# Fitting a helical minibinder to an Asp23/Gls24 family protein

A surface made of strands and loops poses a mixed chemical problem. Its hydrophobic side chains are best shielded from water, while its backbone amides and carbonyls need hydrogen-bond partners once they are covered. This site on the Asp23/Gls24 family envelope stress response protein from an Anaerolineae bacterium presented both, with charged residues among them.

Target sequence: MDEHYEMPPGEVIIAPGVLVTIVAMTAQAQPGVLRLSPRTPSPGLGRIRPRGATAEGLRIDLLDDGAVLVEVHVIADPSARLQDLGKVLQTEITRALEHMAGTRVEAVNVFIDEVEFDGAELKS

Starting minibinder, 71 residues: MSKLEEAYENLEEALASDDPSIQSNYSFGYMKSFIRYVKERDPEIFEKLLKLYEKFKIKFNKNGYRLEDFI

Predicted starting complex, target first:
Amino acid sequence: MDEHYEMPPGEVIIAPGVLVTIVAMTAQAQPGVLRLSPRTPSPGLGRIRPRGATAEGLRIDLLDDGAVLVEVHVIADPSARLQDLGKVLQTEITRALEHMAGTRVEAVNVFIDEVEFDGAELKS
Amino acid sequence: MSKLEEAYENLEEALASDDPSIQSNYSFGYMKSFIRYVKERDPEIFEKLLKLYEKFKIKFNKNGYRLEDFI
């Protein structure tokens, strides 16, 4: 049976903007995240996403089976442990999307675009 | 340990990780910001970061990062 990439008829579909809001709120609530990156992730050379949404620091792609792939770009606090922050972001974003929107999450790709060293006592 | 030294240890730990997808995405942005911050502020930490880059040069190069991208 061939599956079409078009929107399935008769399904309840969460608007991509709602998913963006859930991801943004969840990410910004985590210790170690100062804010989302001010840049909108681009698809890169030669890649076109057929469905999804983008915002500053966020990209959500709707996959063939109705799952989502999330890219989240954050500006982090220098005290954040990199291994812990990435894992917590992946876990909490996945949990929030599954529980609040009923959406299966294929992956959450976390990028730390910058770390803000200004405004902290960082001299040795 | 100073906050800069804690940040260095944090970055070194992440670069040494065997978790291939998550940690490398975090480490490169951290390195970039860290080098740019200490370059004219903390020569000792700057030198340590240059050595850290050399230690993991293959990993950085495989992901499209060269030293000049950080300076």

All structures and binding effects described here were inferred by computation, and none was observed in an experiment.

In the starting model, binder helix 1 ran from the target's C-terminal tail to target R81 and L82, while helix 2 lay along the target stretch from V110 to F117. This design served as the first lead, and each new design was built from the current lead and compared with it.

## The helices against target L82 and the strands

The first design combined A14→S and N25→H and was predicted to be neutral. In binder helix 1, serine rested against target L82 as alanine had, and in helix 2, histidine took over asparagine's contact with target F111. Both positions appeared to tolerate modest changes in chemistry, but neither mutation was carried forward.

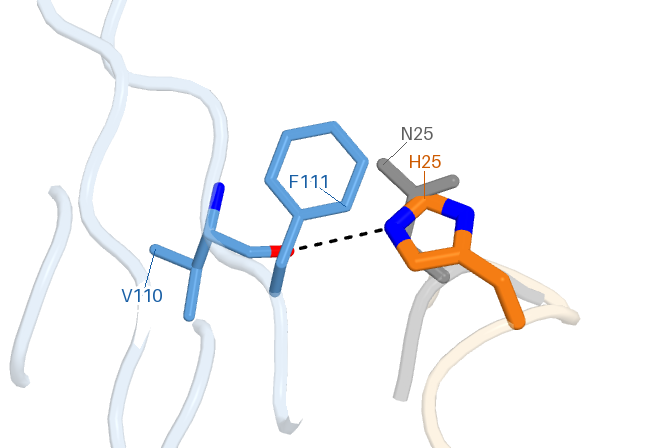
N25→H beside target V110 and F111, with the old side chain in gray, the new one in orange and target residues in blue. Only one of the repeated predictions is pictured each time, with dashes for its possible hydrogen bonds; the text follows the consensus of the predictions, so the two can differ.

With S33→F and D42→N, predicted affinity was lower. Binder S33, in helix 2, had hydrogen-bonded to the backbone of target V115 and touched target F117, whereas loop residue D42 had no steady partner. The mutant could not be placed reliably on the target. Exchanging a small hydroxyl for a bulky ring was a plausible cause, though it was not tested alone.

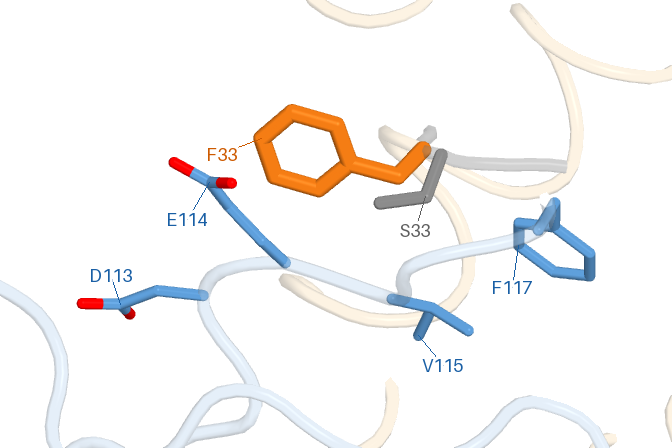
S33→F with target D113, E114, V115 and F117.

L4→V together with Y26→Q gave much higher predicted affinity, and this design became the current lead. In helix 1, valine kept leucine's contact with target F117 but released target L122. In helix 2, tyrosine had lain against target L82, G86, V110 and I112. Glutamine instead hydrogen-bonded to the backbone of target V110 and touched target F111, while its own backbone bonded to that of target I112. The binder shifted, suggesting that less bulk let it meet the strand's polar groups, although either mutation could have contributed.

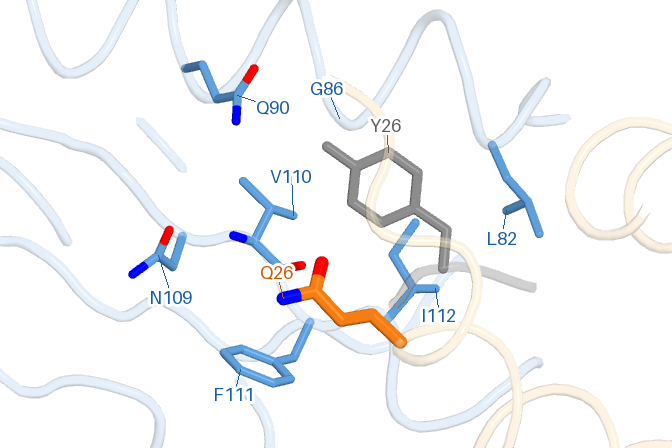
Y26→Q among target L82, G86, V110, F111 and I112.

The pair N10→V and E13→Y was predicted to be strongly deleterious. From binder helix 1, N10 had hydrogen-bonded to the backbone of target P78 and A80, and E13 had formed a salt bridge with target R81. No dependable model of the mutant complex emerged. Valine's side chain cannot form hydrogen bonds and tyrosine lacks the negative charge, so the pair probably removed the polar attachment to this loop.

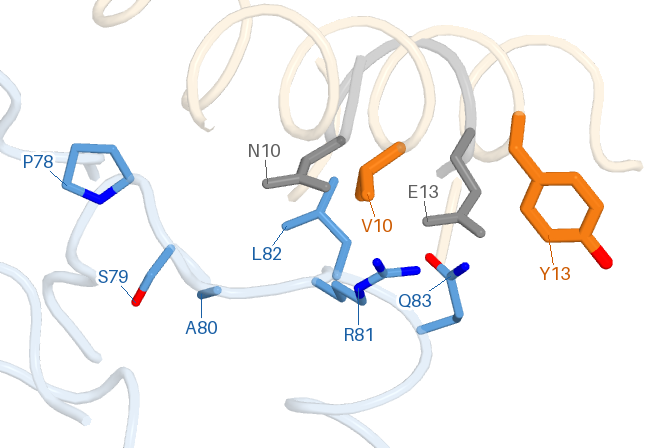
N10→V and E13→Y along target residues P78 to Q83.

After D19→E and Y30→S, predicted affinity fell steeply. Glutamate preserved the binder loop's salt bridge to target K87. In helix 2, Y30 had covered target L82, I112 and V115. Serine touched target E114 and V115 and kept a backbone hydrogen bond to target D113, but lost the one to I112. Leaving hydrophobic surface uncovered seemed the likelier cost.

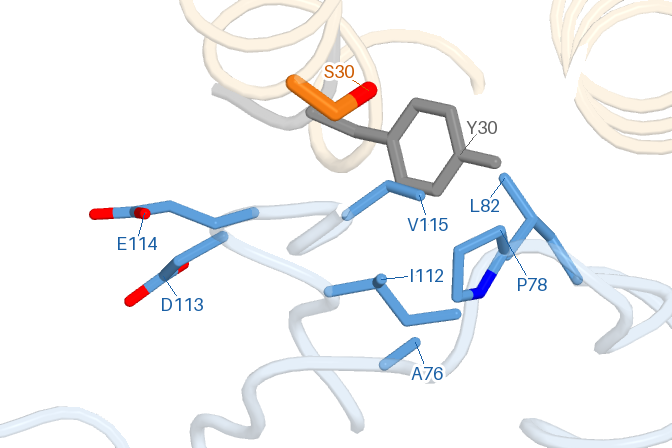
Y30→S with target L82, I112, D113, E114 and V115.

## Around target V115 and F117

A design carrying Q23→S and F34→I had much lower predicted affinity. Binder loop position 23 went from having no steady contact to grazing target V110. In helix 2, F34 had spanned target V115 and F117, but isoleucine reached only F117. Binder Q26 and Y30 also lost their backbone bonds to target I112, and new bonds from Y30 to the target loop apparently did not compensate.

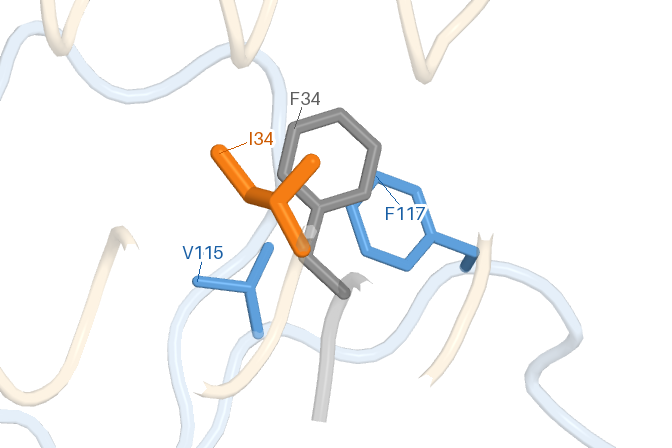
F34→I beside target V115 and F117.

V4→T and F34→L were predicted to be strongly deleterious as a pair. The more polar threonine only brushed target F117, where valine had been seated, and leucine kept F117 but lost target V115. Leucine suits a helix better than isoleucine does, so their shared loss of V115 pointed toward the missing ring's shape and reach. The mutation at binder position 4 may have added to the cost.

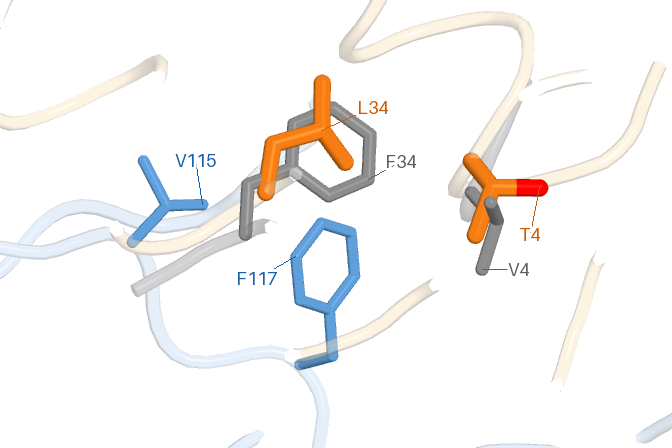
F34→L and V4→T around target V115 and F117.

## The binder loop and helix 1

S21→N with I22→L was predicted to be beneficial, and both mutations entered the current lead. In the loop between the binder helices, serine had lightly touched target K87 and Q90, and asparagine brushed only Q90. Leucine retained isoleucine's contact with target Q83 but left K87, which also lost its salt bridge to binder D19. These losses did not explain the gain. It may have arisen nearby, where binder N25 acquired a hydrogen bond to the backbone of target V110 and a contact with target F111.

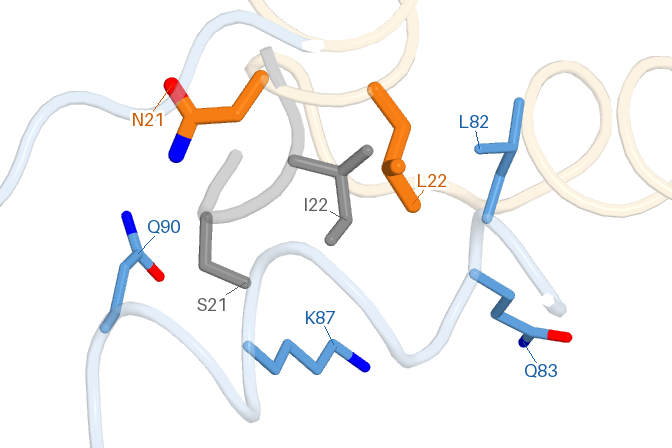
I22→L and S21→N near target L82, Q83, K87 and Q90.

Introducing A7→N and A14→Y made predicted affinity much lower. In helix 1, A7 had fitted against target P78 and F117. Asparagine kept F117 and hydrogen-bonded to the P78 backbone, while tyrosine, like A14, met target L82. However, the binder moved, its N10 lost the bond to target P78, and its V4 left target F117. The larger side chains may have pushed the helix out of a close fit.

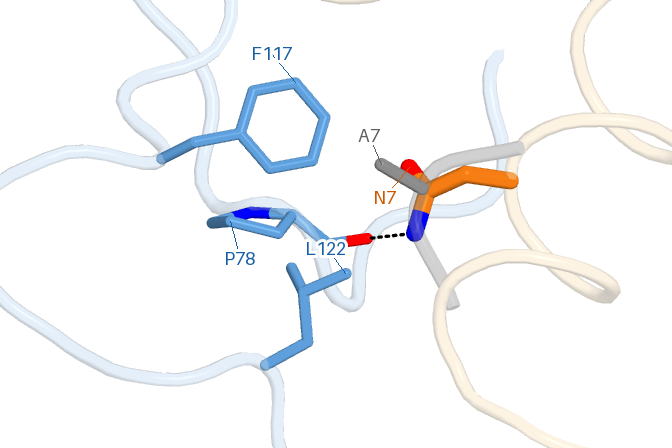
A7→N with target P78, F117 and L122.

For K3→F and A14→G, the predicted effect was deleterious. Binder K3 had touched target P78 and formed a salt bridge with target E121. Phenylalanine gave up both interactions and lay against target F117, A120 and E121. Glycine only skimmed target L82 and Q83, where alanine had rested on L82. Lost charge pairing, looser packing and glycine's tendency to destabilize helices could each have mattered.

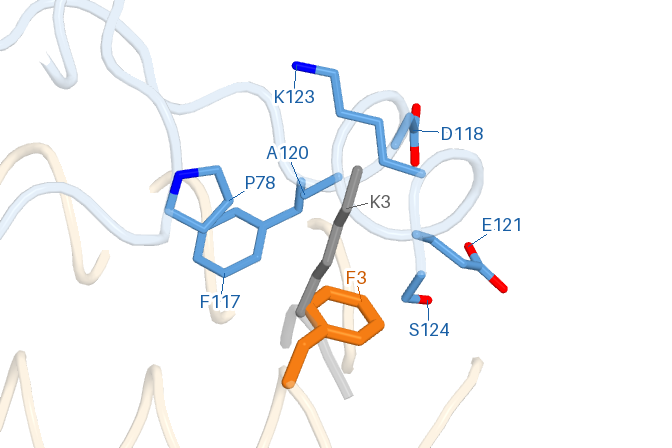
K3→F among target P78, F117, A120 and E121.

## Helix 2 along target V110 to V115

E6→Y combined with Y30→N lowered predicted affinity sharply. Binder E6, in helix 1, had touched target S79, and Y30 had nestled among target A76, L82, I112 and V115. The mutant's position was too uncertain for new contacts to be assigned. Like serine, asparagine was probably too small and polar for that patch, although a cost from position 6 could not be excluded.

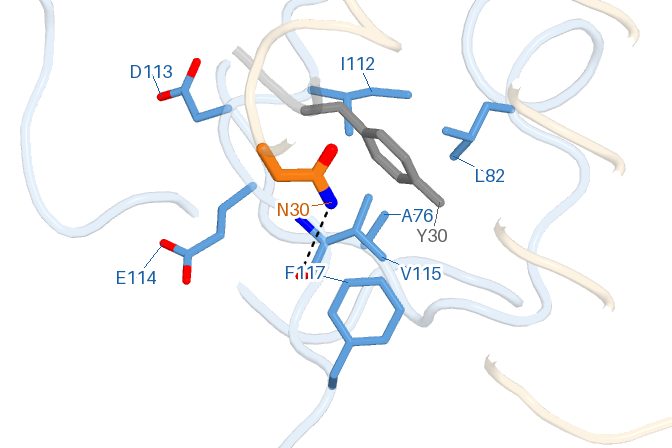
Y30→N with target A76, L82, I112 and V115.

With N25→Q and S27→V, predicted affinity was higher, making this design the current lead. Near the start of helix 2, glutamine lost asparagine's bond to the backbone of target V110 and only grazed target F111. Valine reached lightly toward target L82 and I112, where serine had made no steady contact. Elsewhere, binder S17 bonded to target Q83, and binder N10 and Q26 met target R81 and F111, respectively. Added hydrophobic cover or these adjustments might have supplied the benefit, but neither mutation was isolated.

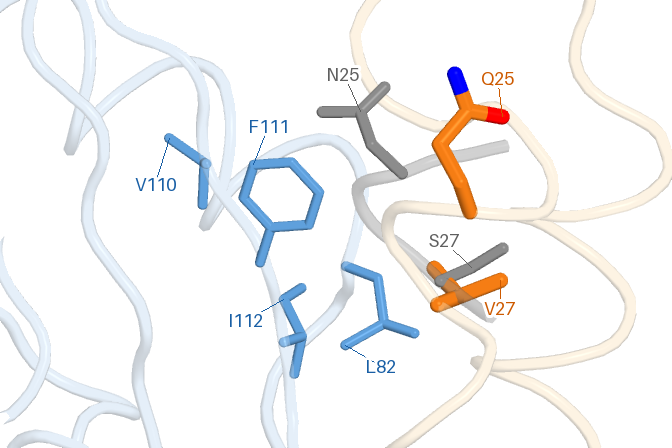
N25→Q and S27→V beside target L82, V110, F111 and I112.

Y30→V and F34→W together were predicted to be highly deleterious. The original binder rings had jointly covered target A76, L82, I112, V115 and F117, and no trustworthy bound arrangement was found for their replacements. Valine may have been too short despite being hydrophobic, and tryptophan may have been too broad for the neighboring space.

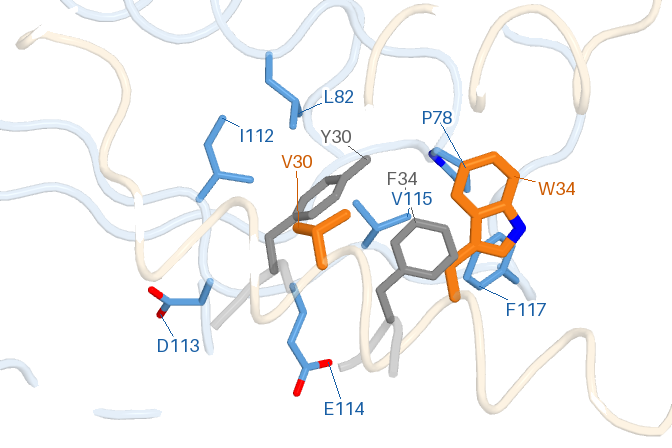
Y30→V and F34→W with target L82, I112, V115 and F117.

The design with F34→L and V38→A had lower predicted affinity. This time leucine retained both target V115 and F117, and binder position 38, farther along helix 2, had no steady target contact before or after. Local contacts therefore offered little explanation. Helix 1 did readjust, with binder A7 leaving target P78 and binder N10 no longer resting against target R81.

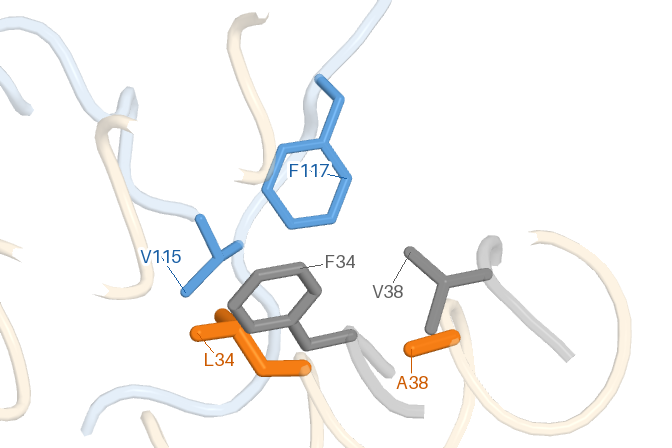
F34→L and V38→A with target V115 and F117.

## The flanks and center of the interface

E6→N plus Y37→F was predicted to be deleterious. Glutamate had rested on target S79, whereas the shorter asparagine made only glancing contact with target P78 and S79. In binder helix 2, phenylalanine preserved tyrosine's contact with target F117. Binder A7 and N10 also lost packing against the target loop, which suggested a looser helix 1, though the missing tyrosine hydroxyl could have mattered too.

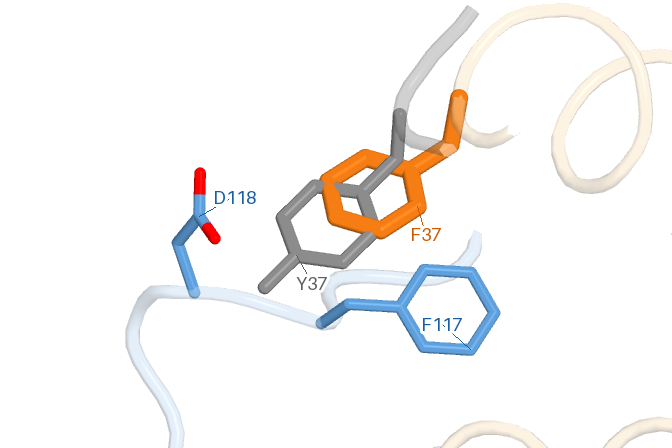
Y37→F beside target F117 and D118.

A14→V and K55→E left predicted affinity about the same, and the current lead was retained. Valine kept alanine's contact with target L82 and added target Q83, while binder position 55, in helix 3, had no steady partner in either form. Binder E6, A7 and N10 lost packing on the target loop, so gains in one place may have been offset in another.

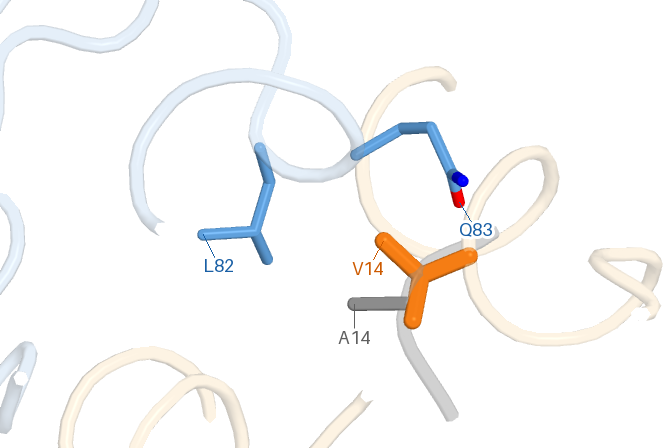
A14→V beside target L82 and Q83.

When F34→L was paired with L67→I, predicted affinity dropped. Leucine at binder position 34 held on to target F117 but lost V115, and loop position 67 made no steady target contact with either side chain. Because the accompanying mutation was conservative and outside the interface, this result strengthened the case for phenylalanine at 34 without proving it.

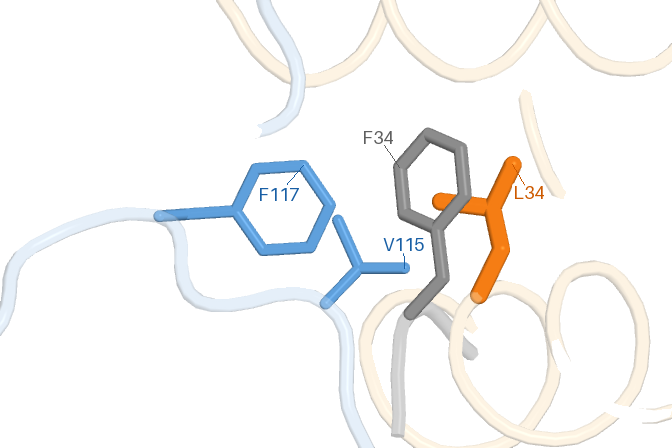
F34→L against target V115 and F117.

Q26→W and G29→H gave far lower predicted affinity. In helix 2, tryptophan still touched target F111 but lost the backbone hydrogen bond that Q26 had made to target I112. Histidine leaned on target D113, where glycine had lightly approached target I112, D113 and E114. Bulk at either position may have held the binder backbone away from the strand.

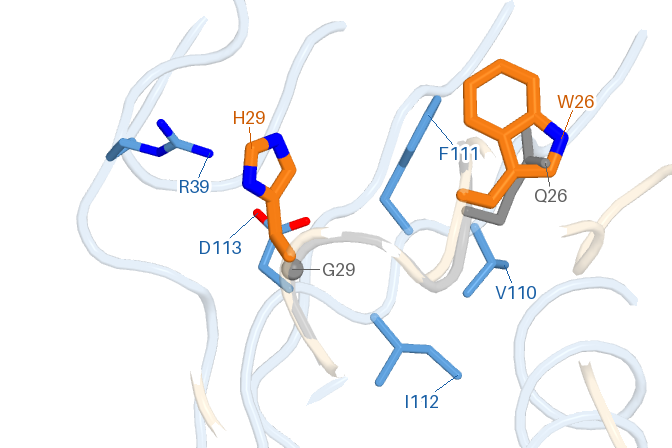
Q26→W and G29→H with target R39, V110, F111, I112 and D113.

## The interface as a whole

The best design overall was the lead produced by N25→Q and S27→V, which also carried L4→V, Y26→Q, S21→N and I22→L. Its predicted affinity was much higher than that of the starting design, and its interface was modeled with confidence.

Final sequence: MSKVEEAYENLEEALASDDPNLQSQQVFGYMKSFIRYVKERDPEIFEKLLKLYEKFKIKFNKNGYRLEDFI

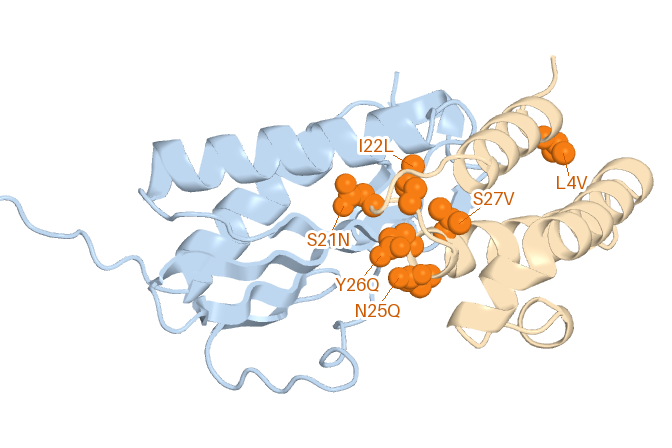
The final complex, with the target in pale blue, the binder in pale orange and side chains that differ from the start as orange spheres.

Because mutations came in pairs, the preferences at single positions remain inferences. The predictions favored an aromatic center on the binder, with Y30 covering target A76, L82, I112 and V115, F34 spanning target V115 and F117, and Y37 alongside F117. Around it they favored polar contacts: binder N10 bonded to the backbone of target P78 and A80, binder S33 to that of target V115, and binder E13 paired with target R81. Glutamine at binder position 26 fared better than a large ring, apparently by allowing a backbone bond to target I112.

The favored binder also kept compact residues where the surfaces came close, including V4, A7, V27 and G29, with N21 and L22 in the loop facing target Q90 and Q83. Binder position 14 accepted alanine, serine or valine, while designs with glycine or tyrosine there fared worse. Above all, the predictions argued against replacing binder Y30 or F34, stripping the polar groups from N10 and E13, or adding bulk at positions 26, 29 and 33, where helix 2 ran close to the target backbone.